User: A tyrosine in a loop, just ahead of a strand bearing lysine and arginine, marks this site on a SpoVG family protein from Ruminococcus. What would an antibody Fv need to bind there?

The target sequence is: MAQNTNYKGTKNNNQKKKLPYIKVRIDKLVDIDNCNTKAFASVTVGGAVAIHGIRVMNSRKGLFVAMPASNYVDENGETKFSEIAHPISKESRDMLNSKVMEVYHQALDEQQSEKETEDMSEDESESFTQSM

The starting Fv is: VH: EVQLVQSGAEVKKPGSSVKVSCKASGGSISNYGISWVRQAPGQGLEWMGVILPIKGKTNYAQKFQGRVTITADESTSTAYMELSSLRSEDTAVYYCARDRDRFEIGTPIGYWGQGTLVTVSS VL: NFMLTQPHSVSESPGKTVTISCTRSSGGIHLFEVQWYQQRPGSAPTTVIYDDRTRPSGVPDRFSGSIDSSSNSASLTISGLKTEDEADYYCQSTQVVRKSLVFGGGTKLTVL

Folding the sequences together gives this model.
Amino acid sequence: MAQNTNYKGTKNNNQKKKLPYIKVRIDKLVDIDNCNTKAFASVTVGGAVAIHGIRVMNSRKGLFVAMPASNYVDENGETKFSEIAHPISKESRDMLNSKVMEVYHQALDEQQSEKETEDMSEDESESFTQSM
Amino acid sequence: EVQLVQSGAEVKKPGSSVKVSCKASGGSISNYGISWVRQAPGQGLEWMGVILPIKGKTNYAQKFQGRVTITADESTSTAYMELSSLRSEDTAVYYCARDRDRFEIGTPIGYWGQGTLVTVSS
Amino acid sequence: NFMLTQPHSVSESPGKTVTISCTRSSGGIHLFEVQWYQQRPGSAPTTVIYDDRTRPSGVPDRFSGSIDSSSNSASLTISGLKTEDEADYYCQSTQVVRKSLVFGGGTKLTVL
Repeated sequence: MAQNTNYKGTKNNNQKKKLPYIKVRIDKLVDIDNCNTKAFASVTVGGAVAIHGIRVMNSRKGLFVAMPASNYVDENGETKFSEIAHPISKESRDMLNSKVMEVYHQALDEQQSEKETEDMSEDESESFTQSM
Repeated sequence: EVQLVQSGAEVKKPGSSVKVSCKASGGSISNYGISWVRQAPGQGLEWMGVILPIKGKTNYAQKFQGRVTITADESTSTAYMELSSLRSEDTAVYYCARDRDRFEIGTPIGYWGQGTLVTVSS
Repeated sequence: NFMLTQPHSVSESPGKTVTISCTRSSGGIHLFEVQWYQQRPGSAPTTVIYDDRTRPSGVPDRFSGSIDSSSNSASLTISGLKTEDEADYYCQSTQVVRKSLVFGGGTKLTVL
């Protein structure tokens, strides 16, 4: 089981495949109670392709990353969803998901810091209204 | 290739307003973020705000919130920045800058206007 | 909010290599796109690096950008330094939620 010297393709030429770098941007944080969408995100792949409409979603199993999808009606009349853009390997999907989640949590930290700064600024502004 | 051509230099008195224009030639502004960046004499670059005309979305730096208004006229491919209640410290060169990427703000700047000197003096 | 800190000035001889640092005060530098702008005296800025390390068309390959997560900083490196490289250099980044652009204070590069 551990020996896979004859694994087709997995050991072949077998420098590690270099995945394209990605950069993630949070387009919007969704601050609505009872909404499963927590954020909208975009990624740039290899400095060449932008993918919009990525979402950070809440589920009973926790947060996950939803790729942009379209719907269509199948031969049974049922609405189905198909990802318009998506990673094509487990390795690339795990990498993209991990990066989006890292950036999502940083965005939450930024939002918390801005709320604390805004609260302080409002207090200071009220206290200074007479001085100027 | 896109070029951003700004209106000419202005001399203003304190307390007045200035409106600087930024016309894109060779391209559209509708689907790109257009930022305004100023530079006081001998000082660094200071971001003022951005508009994404097709979405009508604006963001302003907190320092200028309440004094700056950024607008766009898509039919003429022209963005505008108006700064009110001018003070002597608003003396600066004002640049417009178009983002590189479509349909969002805050992407890398791709093109810079030539700058507009606004001098605020009595 | 965050700040980007650059050295006020750097100098180096023609043909040598200079590195200009840009340190981010909060948030991981690696999470944010970093741009570098060159501004020659009397001119508008021009972009020499975007997305951390990408050169726009027409920018010589002696300009390079890098990120160092351990020091939470970005760097612009100019090798084979030429007298025409004498300029002010600004780094720029943003928050992951795109509310604003933040410029570094600028670095005056003198080529002696």

Reply: All structures and binding effects here are computed predictions, with no experimental measurement behind them. The starting Fv has no reliable placement on the target. H: and L: mark its heavy and light chains, and target residues carry no prefix. Numbering is sequential along each chain rather than following an antibody scheme.

User: What does H:I105P + L:V96I do?

Reply: Predicted binding is improved, and this variant becomes the running best. In CDR-L3, L:Ile96 lies between strand residue Ile26 and helix residues Gln106, Ala107 and Glu110, with its backbone hydrogen-bonded to Glu110. Its extra carbon may help fill that space. H:Pro105 makes no consistent contact, though proline could stiffen CDR-H3. Either substitution might be responsible.

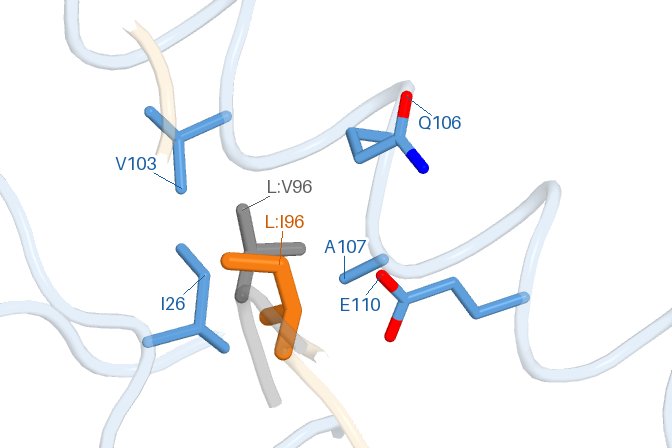
L:V96I is shown with Ile26, Gln106, Ala107 and Glu110, the old side chain in gray, the new in orange and target residues in blue. Each close-up shows one of several predicted models, with close polar atoms joined by dashes; the discussion ignores those that don't recur across predictions.

User: How about L:H30Y?

Reply: It leaves predicted binding greatly reduced. In the running best, the backbone of L:His30 in CDR-L1 hydrogen-bonds to Lys23 and Lys99, whereas the variant cannot be placed reliably. The larger ring may be hard to accommodate with the loop in its present arrangement.

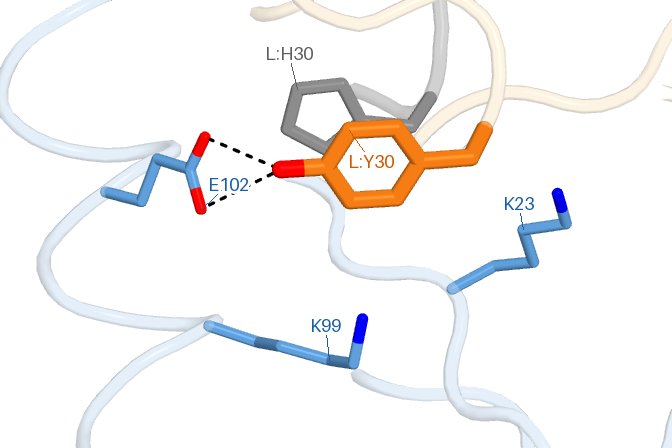
L:H30Y appears with Lys23, Lys99 and Glu102.

User: And L:F32Q + L:R53N?

Reply: Predicted binding is greatly improved, and both are carried forward. L:Phe32 rested against Gln106 and bonded through its backbone to Lys23, while L:Gln32 only grazes Val24 and Val103. In CDR-L2, L:Asn53 gives up the arginine's packing against Tyr21.

As the Fv repositions, L:Glu33 trades its Arg25 salt bridge for packing and a hydrogen bond with Tyr21, and the H:Pro105 backbone bonds to Arg25. The bonds from L:His30 to Lys23 and L:Asp52 to Tyr21 disappear. The benefit probably lies in this rearrangement, which cannot be assigned to either substitution alone.

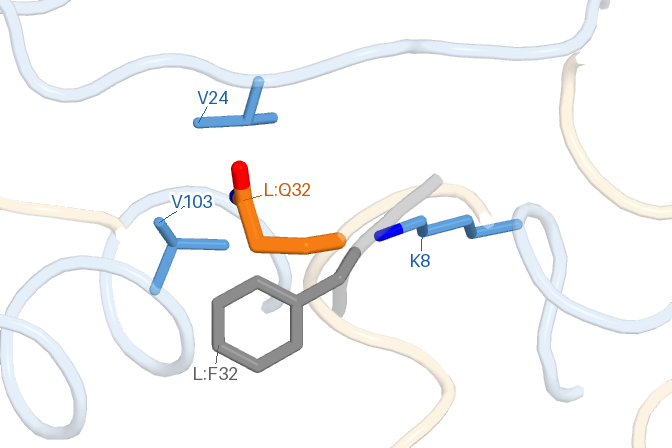
L:F32Q is drawn near Val24 and Val103, with the old binder overlaid on the new pose.

User: What happens with H:K57S + L:E33Q?

Reply: Predicted binding is reduced. H:Lys57 in CDR-H2 only brushed Ser127, and serine has no lasting contact. L:Gln33 stays against Lys23 but loses the glutamate's packing and hydrogen bond with Tyr21. New bonds from L:Asp52 to Tyr21 and L:Lys99 to the Asp27 backbone apparently fail to compensate. A negative charge may suit this basic neighbourhood, although the heavy-chain substitution could also matter.

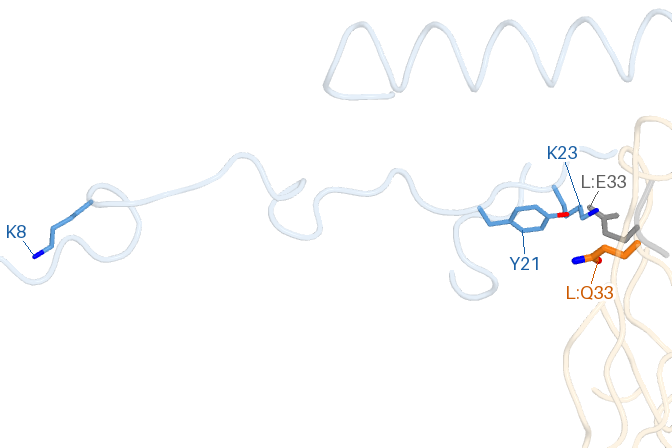
L:E33Q is shown alongside Lys8, Tyr21 and Lys23.

User: What comes of H:E104D + H:P105I?

Reply: With this pair, predicted binding is sharply reduced. H:Glu104 formed a salt bridge with Arg25, and aspartate, equally charged but one carbon shorter, seems unable to reach it. H:Ile105 merely skims Arg25, without the backbone hydrogen bond that proline made. L:Lys99 moves against Arg25, but CDR-H3 has lost its polar links to that residue.

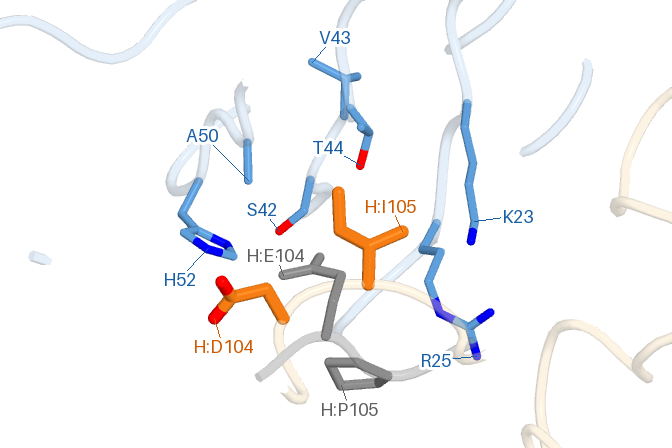
H:E104D + H:P105I is shown with Lys23, Arg25, Thr44 and His52.

User: How does L:N53L + L:R98M fare?

Reply: Predicted binding is strongly reduced, and no dependable bound arrangement emerges. L:Asn53 had no regular partner, while L:Arg98 lay against Glu114. Removing a positive charge beside this acidic stretch of helix is a plausible cause, though leucine at L:53 may contribute.

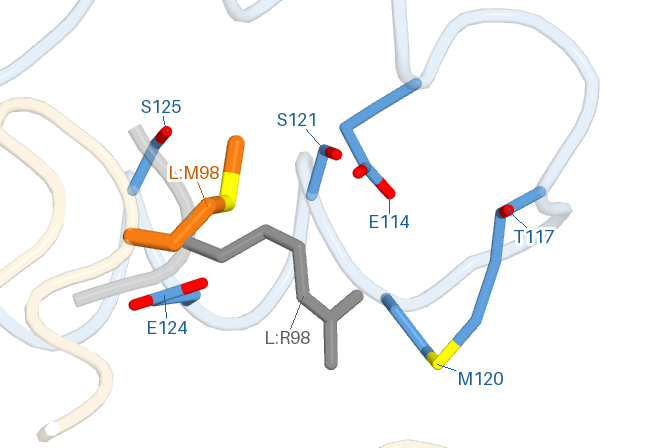
L:R98M appears near Glu114 and Thr117, with the variant overlaid on the earlier design's pose.

User: What about L:G27H?

Reply: The result is reduced predicted binding. L:Gly27 hardly reached Gln106, whereas histidine presses against Gln106, Asp109 and Glu110 and hydrogen-bonds to Asp109. The Fv shifts, bringing L:Val97 onto Leu29. However, L:Glu33 loses its packing with Tyr21, L:Asp51 its salt bridge with Lys23, and L:Ile96 its packing with Val103. The added contacts seem to cost more valuable ones elsewhere.

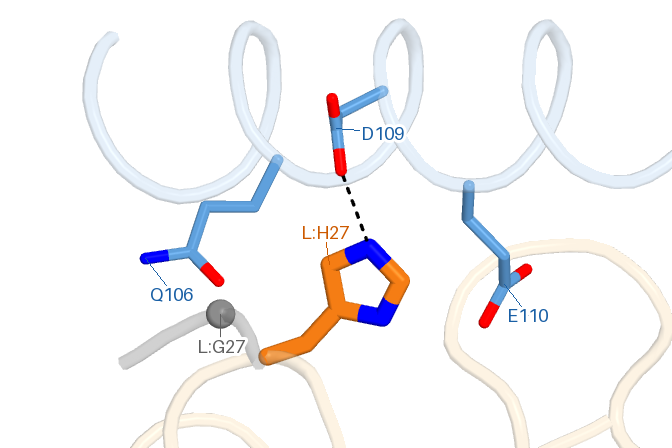
L:G27H is drawn with Gln106, Asp109 and Glu110.

User: What is the effect of H:G106D + L:T54N?

Reply: Predicted binding is essentially unchanged, so neither is kept. H:Gly106 lightly touched Lys23 and Arg25. Aspartate packs against Arg25 without forming a salt bridge, and the H:Pro105 backbone bond to that arginine is lost, so the effects may cancel. Neither threonine nor asparagine at L:54 holds a target contact.

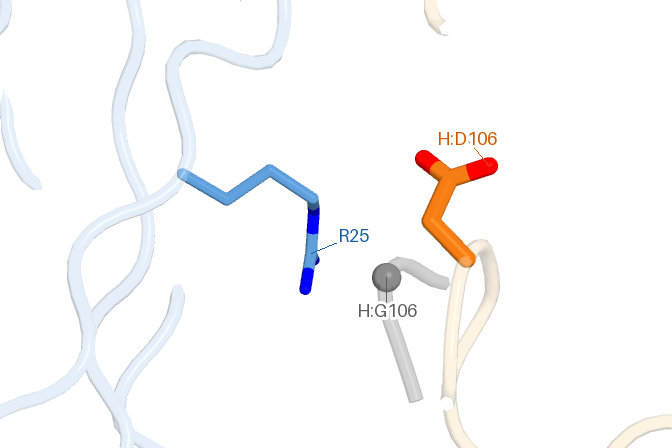
H:G106D is shown beside Arg25.

User: And L:D52N on its own?

Reply: Predicted binding is improved, giving a new running best. L:Asp52 only grazed Tyr21, but asparagine hydrogen-bonds to it. With a shift in pose, L:Glu33 gains a salt bridge to Lys99 and L:Asp51 settles against Lys23. The amide is about the size of the acid but can donate hydrogen bonds as well as accept them, and it may ease repulsion with neighbouring L:Asp51.

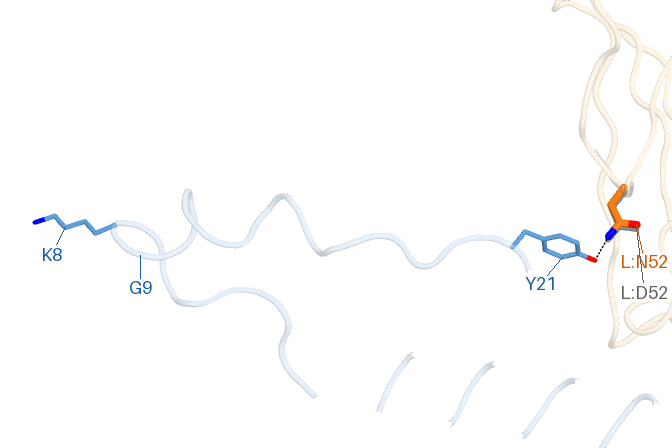
L:D52N appears with Lys8, Gly9 and Tyr21.

User: Where does L:I96L + L:R98V lead?

Reply: To greatly reduced predicted binding. L:Leu96 keeps Val103, Gln106 and the backbone bond to Glu110, which it also packs against, but loses Ile26 and Ala107. L:Val98 scarcely reaches Glu114, where arginine formed a salt bridge.

The shifted Fv gains a bridge from L:Arg24 to Glu110 but loses those from H:Glu104 to Arg25 and L:Glu33 to Lys99, along with a bond from L:Gln32 to the Val24 backbone. Altered branching, lost charge or both could be responsible.

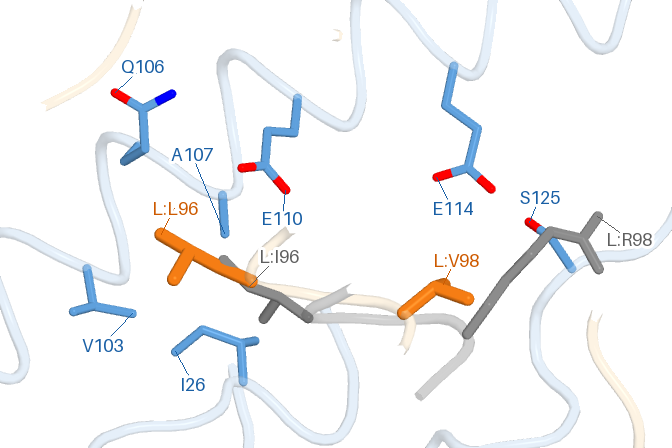
L:I96L + L:R98V is shown with Ile26, Val103, Ala107, Glu110 and Glu114.

User: What does H:P105I + L:H30Y give?

Reply: Here predicted binding is reduced. H:Pro105 touches Arg25 only lightly in the running best, and isoleucine loses even that. L:Tyr30 lies against Glu102 without the hydrogen bond that histidine made to it, while L:Arg24 gains a salt bridge with Glu110. The missing hydrogen bond or a looser CDR-H3 could explain the decline.

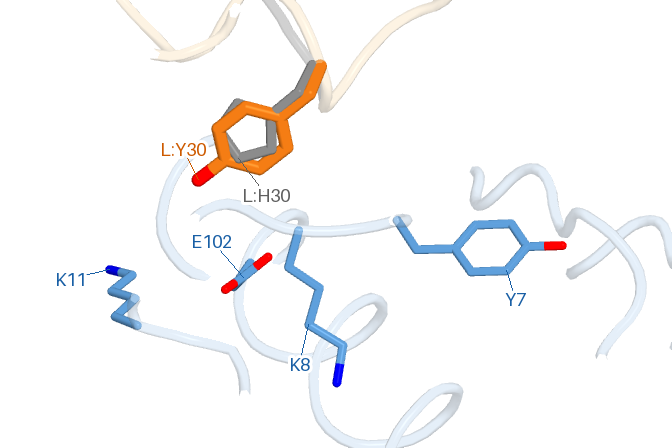
L:H30Y is drawn with Tyr7, Lys8, Lys11 and Glu102, the old binder superimposed on the new pose.

User: How about H:E104N + L:D51Q?

Reply: Predicted binding is heavily reduced. H:Glu104 paired with Arg25 and hydrogen-bonded to His52, whereas asparagine just brushes Lys23 and Arg25. L:Gln51 loses the aspartate's packing and salt bridge with Lys23. L:Glu33 switches its bridge from Lys99 to Lys23, and the bonds from L:Gln32 to Val24 and L:Asn52 to Tyr21 vanish. This suggests that the basic strand needs acidic partners, without showing which matters more.

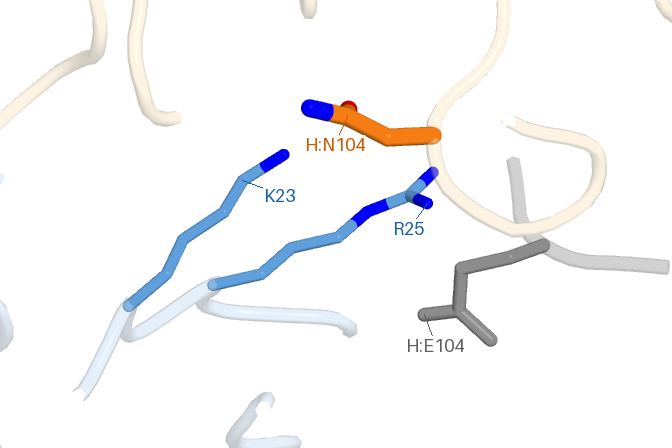
H:E104N appears with Lys23 and Arg25, the old binder overlaid on the new pose.

User: What happens with H:N31D?

Reply: This substitution leaves predicted binding reduced. Neither asparagine nor aspartate at this CDR-H1 position engages the target consistently. The pose moves, but the contacts do not explain the result.

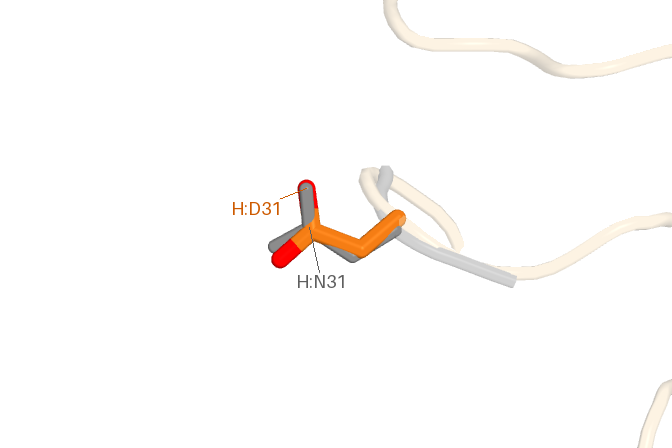
H:N31D is shown with the old binder overlaid on the new pose and no target residue near enough to draw.

User: And L:L31Y + L:R98I?

Reply: Predicted binding is greatly reduced, and the Fv's placement becomes uncertain. L:Leu31 nestled against Glu102, Val103 and Gln106, where tyrosine may be too bulky. Isoleucine at L:98 cannot reproduce the arginine's salt bridge with Glu114. Both substitutions alter helix contacts, so the cause remains unresolved.

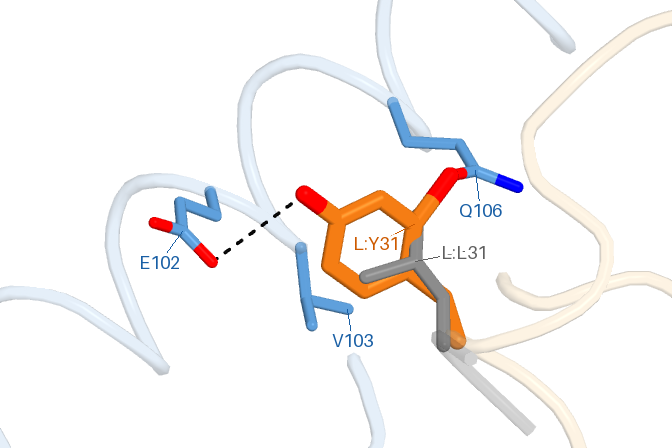
L:L31Y is drawn with Glu102, Val103 and Gln106.

User: What does L:G28K + L:H30Y do?

Reply: Predicted binding is improved, and the pair joins the running best. L:Gly28 only skimmed Gln106, while L:Lys28 hydrogen-bonds to it through its backbone. L:Tyr30 bonds to Glu102 as histidine did and adds packing there. The adjusted pose also lets framework residue L:Asn1 bond to the Glu110 backbone.

Both earlier variants containing L:H30Y had reduced predicted binding, so its value may depend on its neighbours. Replacing the flexible glycine could position the loop to suit tyrosine, or L:G28K could supply the benefit itself.

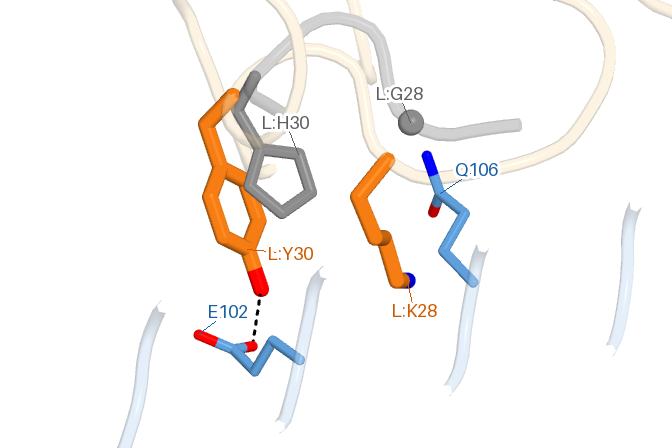
L:G28K + L:H30Y is shown with Glu102 and Gln106.

User: What about H:K55R?

Reply: Predicted binding is about unchanged, and the running best keeps its lysine. That CDR-H2 residue grazes Gln130, while arginine rests against Ser131. The bonds from L:Asn1 to Glu110 and L:Asn52 to Tyr21 drop out, perhaps offsetting any gain at the target's tail.

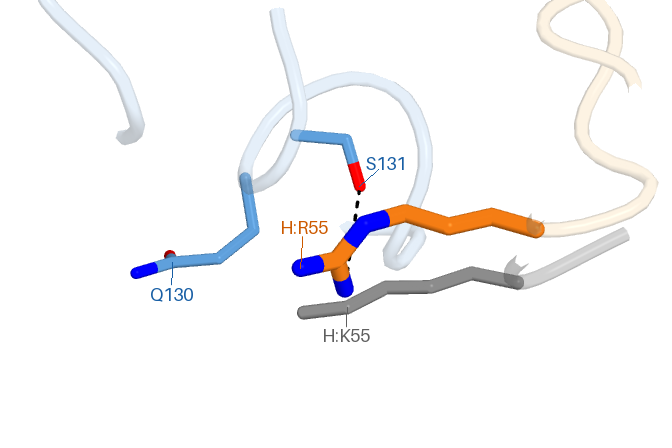
H:K55R appears beside Gln130 and Ser131.

User: How does L:L31Y + L:K99S fare?

Reply: Predicted binding is sharply reduced, with no trustworthy pose. L:Leu31 fitted against Lys99, Glu102, Val103 and Gln106, and L:Lys99 hydrogen-bonded to the Ile26 backbone, which serine is probably too short to reach. Both variants containing L:L31Y lose their placement, which suggests crowding at the helix, although neither tests it alone.

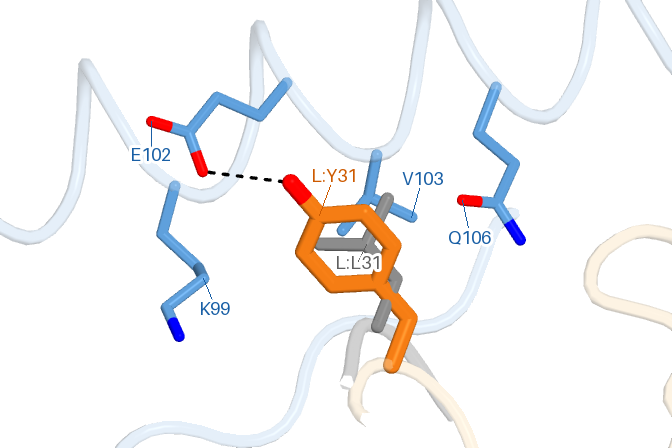
L:L31Y is shown with Lys99, Glu102, Val103 and Gln106.

User: Which design is best overall?

Reply: It carries H:I105P + L:G28K + L:H30Y + L:F32Q + L:D52N + L:R53N + L:V96I. Predicted binding is greatly improved over the start, and the interface is modelled with confidence.

Its sequence is: VH: EVQLVQSGAEVKKPGSSVKVSCKASGGSISNYGISWVRQAPGQGLEWMGVILPIKGKTNYAQKFQGRVTITADESTSTAYMELSSLRSEDTAVYYCARDRDRFEPGTPIGYWGQGTLVTVSS VL: NFMLTQPHSVSESPGKTVTISCTRSSGKIYLQEVQWYQQRPGSAPTTVIYDNNTRPSGVPDRFSGSIDSSSNSASLTISGLKTEDEADYYCQSTQIVRKSLVFGGGTKLTVL

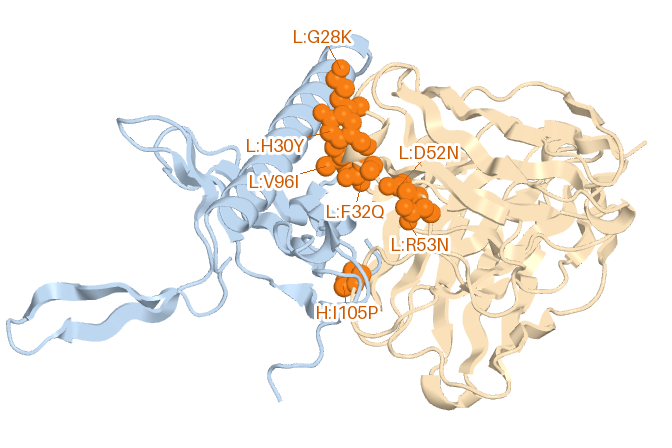
The whole final complex shows the target in pale blue, the binder in pale orange and side chains that differ from the start as orange spheres.

User: What does this target want from a binder?

Reply: The predictions favor a light chain that spans the strand and helix, with CDR-H3 holding Arg25. Charges should be complementary: a long acid at H:104 for Arg25, acids at L:51 and L:33 for Lys23 and Lys99, and arginine at L:98 for Glu114.

Along the helix they favor aliphatic side chains, with leucine at L:31, isoleucine at L:96 reaching across to Ile26, and L:Val97 beside Ala107. Hydrogen bonds surround this packing: L:Glu33 and L:Asn52 to Tyr21, L:Gln32 and L:Lys99 to the strand backbone, the H:Pro105 backbone to Arg25, and L:Tyr30 to Glu102 when accompanied by L:Lys28.

They argue against shortening or neutralizing the salt-bridging side chains, placing rings at L:27 or L:31, and changing the branching at L:96, though most of that evidence comes from paired substitutions. A new contact appears most useful when it leaves the surrounding network intact.